Scientist: The target is a barstar (barnase inhibitor) domain-containing protein from Corynebacterium.

Target sequence: MPNTKRVLITDRLRSEADFYRALGNLRQAGERPAPRNLDALADFLRELGLDSIVCADWCVPEADSRRLRRVLDDLGVRLLR

Starting binder: MEKVLKRLAKEFPDASEEEIKDFYNNLSKKDRKKLEKAAGGGKGDNEKQFRRFKKIFEKFRKAQ

Folding the sequences together gives this model.
């Protein structure tokens, strides 16, 4: 079972909220509710144990992107956008 | 899935069958249907859609 820690988001993401919703829709999320803020995002990612998140269409504004990447970087989760 | 495997393997000869299946299984049902249709070939939207999936696959491979 290689690469179980890599997830793919194909939706167009235009906001922080779009990113959270897409995470909640992942098969890997199961019954977990989508994150609602940066602290919840960190908890969500810790529980899933993801190595990387591949995003097909990243249109999130730069300020929001910077905040999200800081959380991902702190957790060692790669964001490929 | 057979058409998708064949076509992606042809376009990415260094990609293993396992790698392509991993990509396919990471797609939603909706996206799998779109990719199956796009892999069928032809002109217009199918080829544009397949080029999009090729770019996504390239990015997905980098996350290894």
């Amino acid at each position: 079972m290689p690469n179980t820690k890599r997830v793919l988001i194909t939706d167009r993401l235009r906001s922080e909220a779009d990113f959270y919703r897409a995470l909640g829709n992942l098969r890997q999320a199961g019954e977990r509710p989508a994150p609602r803020n940066l602290d919840a995002l960190a908890d969500f990612l810790r529980e899933l144990g993801l190595d990387s998140i591949v995003c097909a269409d990243w249109c999130v504004p730069e300020a929001d992107s910077r905040r999200l990447r800081r959380v991902l970087d702190d957790l060692g989760v790669r964001l490929l956008r | 899935m057979e058409k998708v495997l064949k076509r992606l393997a042809k376009e990415f000869p260094d990609a293993s069958e396992e790698e392509i299946k991993d990509f396919y299984n990471n797609l939603s049902k909706k996206d799998r249907k779109k990719l199956e249709k796009a892999a069928g070939g032809g002109k217009g939207d199918n080829e544009k859609q397949f080029r999009r999936f090729k770019k996504i696959f390239e990015k997905f491979r980098k996350a290894q």

All structures and binding changes here reflect a model's prediction of each variant's interface, not measurements.

What does F60→W do in the binder's fourth helix?

Colleague: It outperforms the start in silico and becomes the working design. Like phenylalanine, tryptophan makes a backbone hydrogen bond to target R6 and rests against R6, L8 and V54. It also reaches target V7, so the larger ring probably covers this strand surface better, although binder K59 loses contact with target L80.

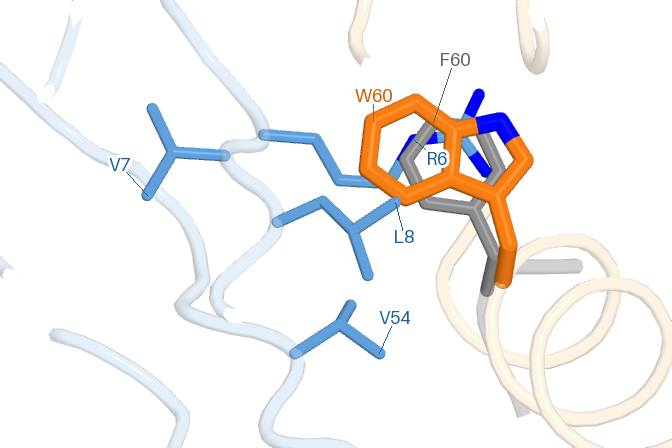
F60→W beside target R6, V7, L8 and V54, with the old side chain gray, the new one orange and target residues blue. These views use one predicted model apiece and draw its polar contacts as dashes; the text goes by what most predictions agree on, which may be fewer bonds.

Scientist: And R52→P/K59→R/R61→K, in the same helix?

Colleague: That mutant underperforms the working design badly in silico. Proline loses R52's hydrogen bond to the target's T10 backbone and may distort the helix. R59 keeps lysine's contacts and position 61 stays peripheral, making proline the likeliest cause, though it isn't isolated.

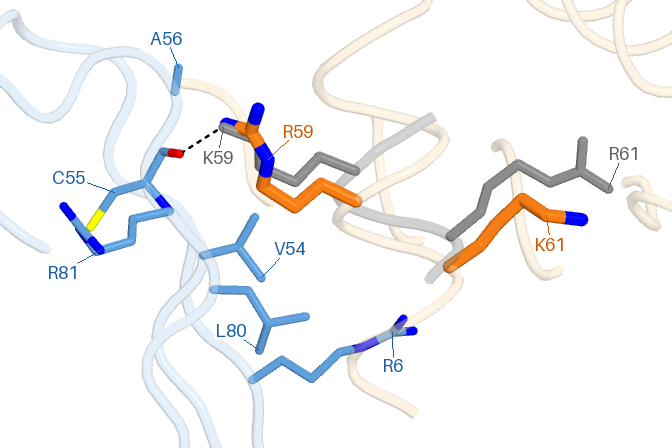
K59→R and R61→K with target R6, V54, C55, L80 and R81.

Scientist: What about W60→Y?

Colleague: Tyrosine underperforms in silico. It keeps the ring's other contacts but misses target V7, supporting the idea that tryptophan's reach matters.

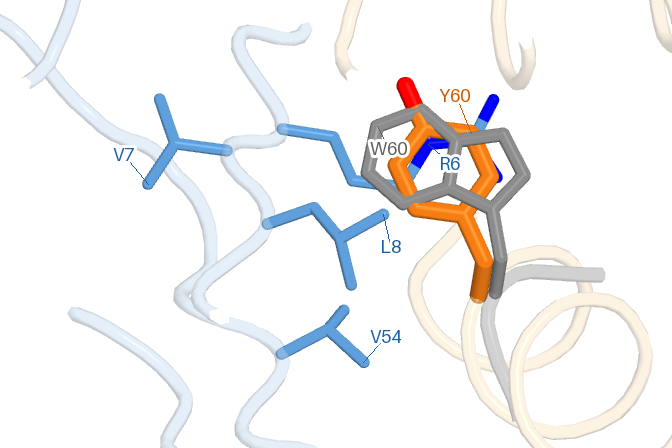
W60→Y with target R6, V7, L8 and V54.

Scientist: How does N26→D/D31→S/Q64→M fare?

Colleague: In silico, it underperforms by a wide margin. In helix 2, position 26 trades a hydrogen bond with target Q28 for a salt bridge with R27. In helix 3, S31 keeps the hydrogen bond to target T10 but not the packing, while terminal M64 only grazes the target. The bridge from binder D22 to target R6 also disappears, as does W60's contact with target V7, so several losses may contribute.

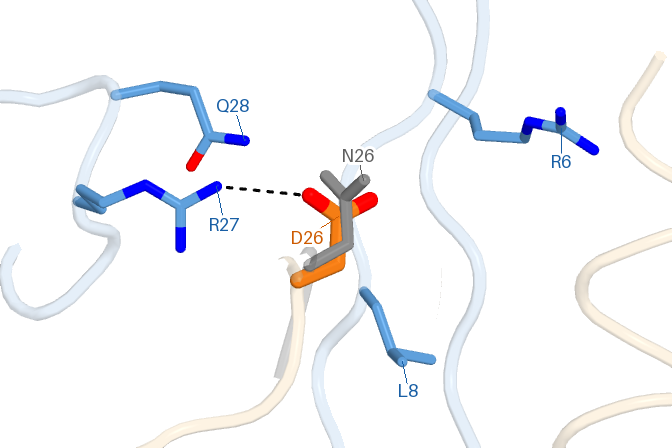
N26→D with target R6, L8, R27 and Q28.

Scientist: And F23→L/D31→Y/R61→V?

Colleague: This mutant underperforms in silico. Leucine in helix 2 scarcely reaches target L8, where phenylalanine packed, and the binder's loop residue L27 loses L8 too. Y31 lies against target T10 without the hydrogen bond, and position 61 remains marginal. Poorer coverage of L8 is one plausible cost.

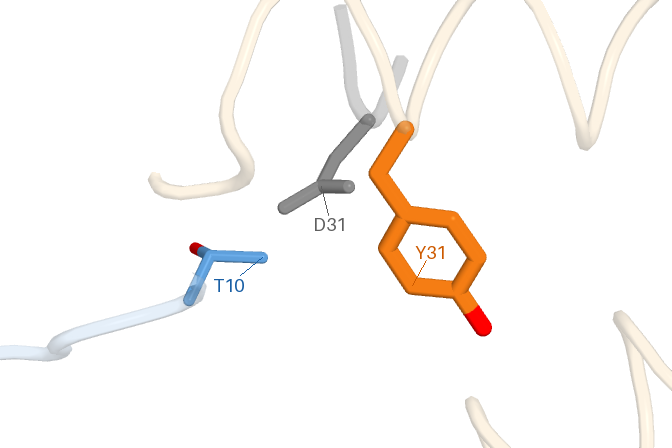
D31→Y beside target T10, with the old binder laid onto the new pose.

Scientist: What happens with the charge reversal K59→E?

Colleague: It underperforms heavily in silico. Lysine lies along target V54 and R81 and donates a hydrogen bond to the C55 backbone, whereas glutamate merely brushes V54. Binder A63 also loses target R78 and L80. A shorter side chain ending in a carboxylate probably offers this patch too little nonpolar surface.

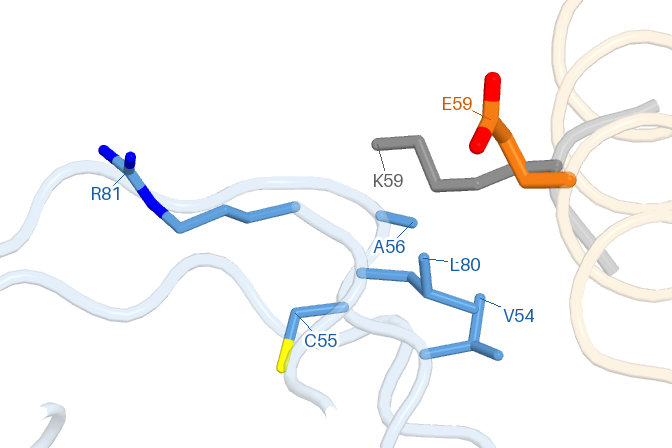
K59→E with target V54, C55, A56, L80 and R81.

Scientist: What about N26→H?

Colleague: It performs about level in silico and isn't kept. A hydrogen bond to the target's R6 backbone replaces the one to Q28, apparently an even trade.

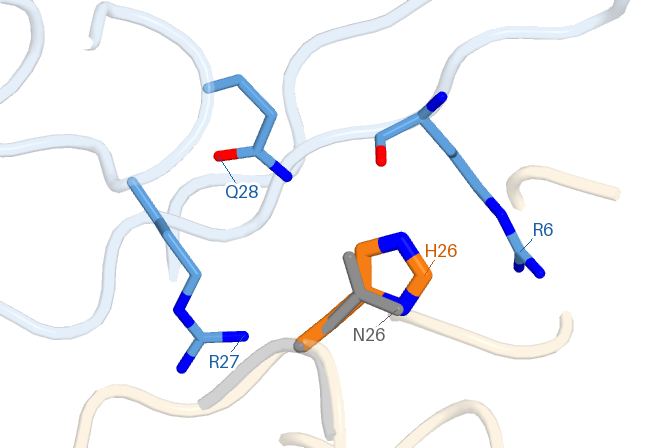
N26→H with target R6, R27 and Q28.

Scientist: How about K59→F/A63→Q/Q64→W?

Colleague: Together they greatly underperform in silico. F59 gains target L80 but gives up the C55 hydrogen bond. Q63, late in helix 4, loses alanine's packing against target R6 and its backbone bond to R78, while W64 still meets R6. Binder L27 also leaves target L8. The added bulk may disturb the fit, but no single edit can be blamed.

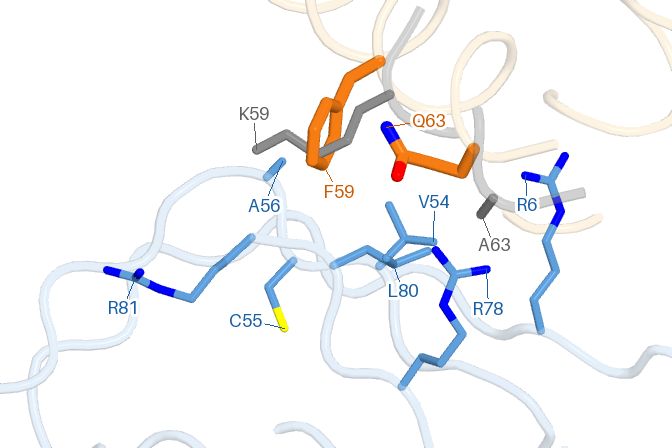
K59→F and A63→Q with target R6, V54, C55, R78, L80 and R81.

Scientist: And I56→V, in helix 4?

Colleague: Valine underperforms sharply in silico. It still touches target L8 and A56, and only binder A63's backbone bond to target R78 is lost. The contacts hardly explain so large a drop; perhaps isoleucine's extra carbon makes a snugger fit.

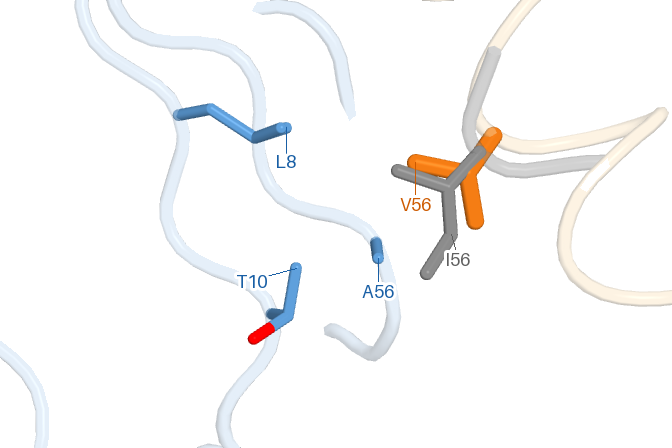
I56→V with target L8, T10 and A56.

Scientist: What does V4→I/N26→S/K62→E do?

Colleague: It underperforms severely in silico. Position 4, in helix 1, has no stable target contact either way, and 62 stays at the fringe. Serine loses the hydrogen bond to target Q28. Indirect effects may matter, since binder D22 loses its bridge to target R6 and W60 comes off target V54.

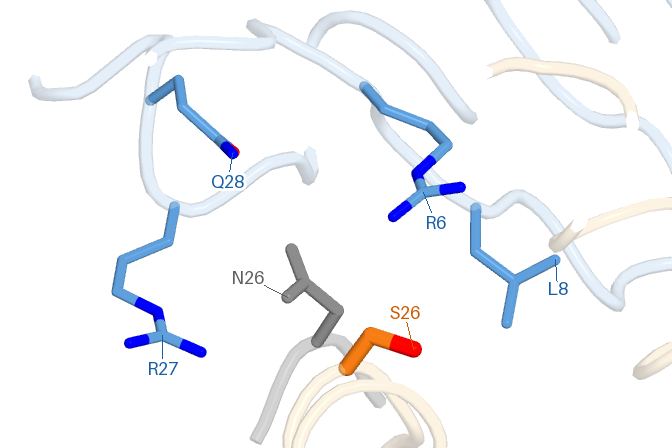
N26→S with target R6, L8, R27 and Q28.

Scientist: And D22→F, in helix 2?

Colleague: In silico, that underperforms. Phenylalanine finds target N3 but cannot replace aspartate's salt bridge to R6, and binder L27 slips off target L8. The charge pair seems worth more than the new packing.

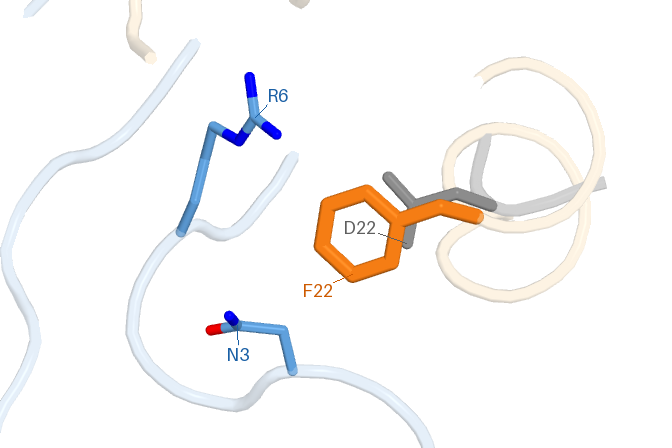
D22→F with target N3 and R6.

Scientist: What about F23→N/L27→V/R61→S?

Colleague: It underperforms drastically in silico, and its placement is too uncertain to read contacts from. F23 and L27 both covered target L8, while R61 only skimmed target R6. A polar residue and a shorter one plausibly weaken that hydrophobic cover.

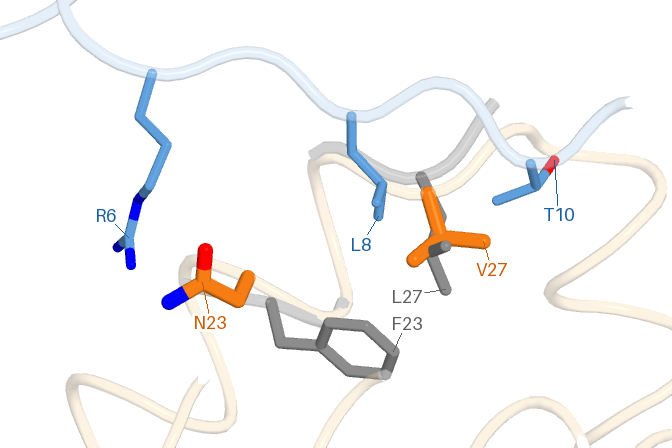
F23→N and L27→V near target R6, L8 and T10, with the mutant laid onto the earlier design's pose.

Scientist: How does L27→Y/A63→Q/Q64→Y compare?

Colleague: This mutant underperforms by a long way in silico. Y27 keeps target L8 and adds T10, but binder D31's packing and R52's hydrogen bond there vanish, suggesting crowding. Q63 trades the backbone bond to target R78 for a hydrogen bond to S52, and Y64 loosens from target R6. Their effects can't be separated.

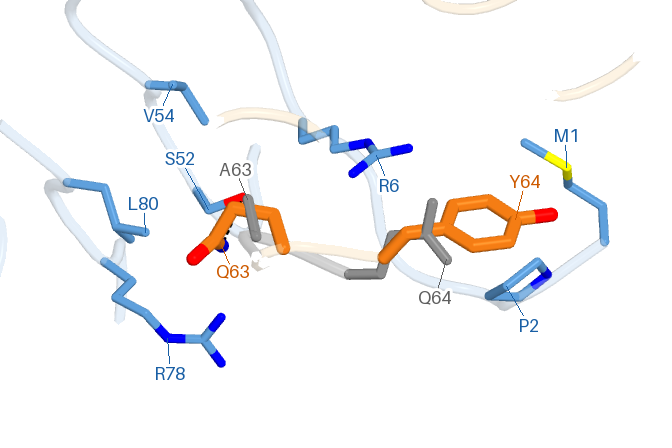
A63→Q and Q64→Y with target M1, R6, S52, V54, R78 and L80.

Scientist: And N25→D/K59→L/Q64→A?

Colleague: It outperforms in silico, so all three edits join W60 in the working design. Leucine forgoes the hydrogen bond to target C55 but packs against V54, R81 and now L80, suggesting that nonpolar contact can suffice here. D25, in helix 2, gains a backbone hydrogen bond to target R27, while A64 largely withdraws from target R6. The credit belongs to the set.

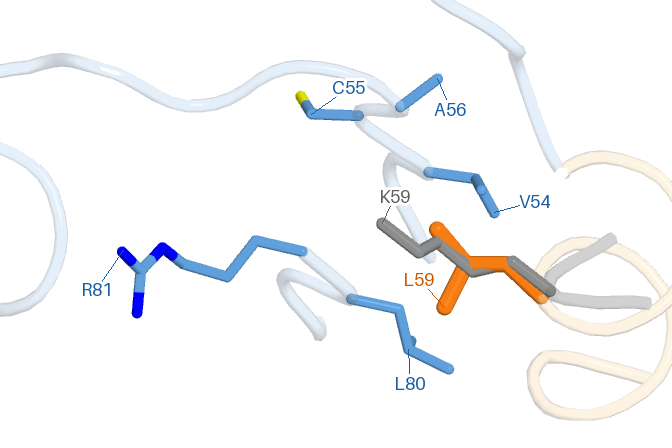
K59→L with target V54, C55, A56, L80 and R81.

Scientist: What comes of L59→V/W60→D/A63→I?

Colleague: It greatly underperforms the new working design in silico, with no reliable bound arrangement. The old residues together covered target R6, V7, L8, V54, L80 and R81. Putting a charge in place of the large ring is probably costly, and valine and isoleucine are less suited to a helix.

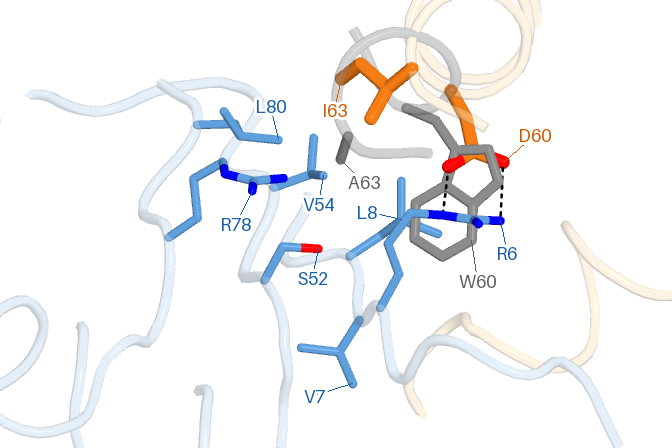
W60→D and A63→I with target R6, V7, L8, V54 and L80.

Scientist: And W60→D/R61→F/K62→F?

Colleague: This too underperforms badly in silico and cannot be placed with confidence. Binder R61 and K62 had little contact to lose. Suspicion falls on the shared W60→D, though it never appears alone.

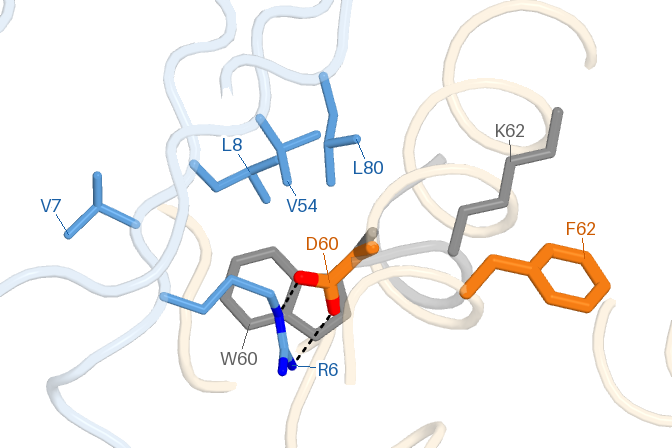
W60→D and K62→F with target R6, V7, L8, V54 and L80.

Scientist: What about N26→H/S28→P/F53→Y?

Colleague: The trio outperforms in silico and is carried forward. H26 again swaps target Q28 for the R6 backbone. P28 now brushes target T10, position 53 in helix 4 still makes no lasting contact, and binder K30 gains a salt bridge to target D11. Histidine alone was neutral earlier, so proline may help by shaping the loop, but no mutant isolates that.

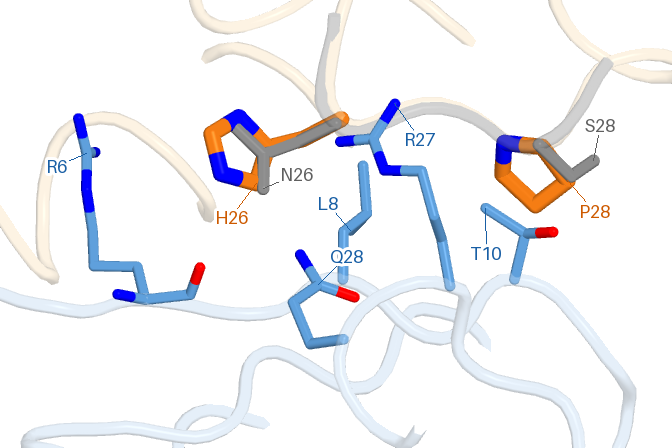
N26→H and S28→P with target R6, L8, T10, R27 and Q28.

Scientist: Which design is best overall?

Colleague: That one, which far outperforms the start in silico and has a confidently predicted interface. It carries N25→D/N26→H/S28→P/F53→Y/K59→L/F60→W/Q64→A.

Final binder: MEKVLKRLAKEFPDASEEEIKDFYDHLPKKDRKKLEKAAGGGKGDNEKQFRRYKKIFELWRKAA

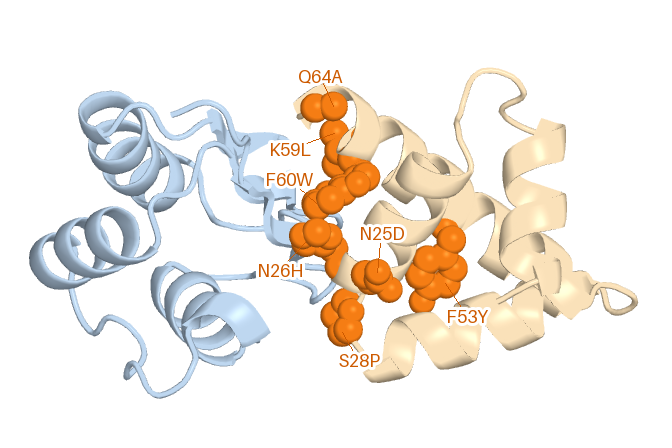
The final complex, with the target pale blue, the binder pale orange and side chains that differ from the start as orange spheres.

Scientist: So what does this target want from a binder?

Colleague: The predictions favor hydrophobic cover over its strands, around L8, V54 and L80. On the binder, that means tryptophan over smaller rings at 60, isoleucine over valine at 56, and leucine or lysine's long aliphatic stem at 59. Combined edits suggest, less firmly, keeping F23, L27 and a small A63.

Around that core, they favor polar partners: D22 for target R6, D31 and R52 for target T10, and possibly K30 for target D11. Binder position 26 accepts either asparagine or histidine as a hydrogen-bonding residue. The predictions argue against glutamate at 59 and losing the salt bridge at 22, and probably against aspartate at 60, proline within helix 4 and bulky residues at the binder's tail.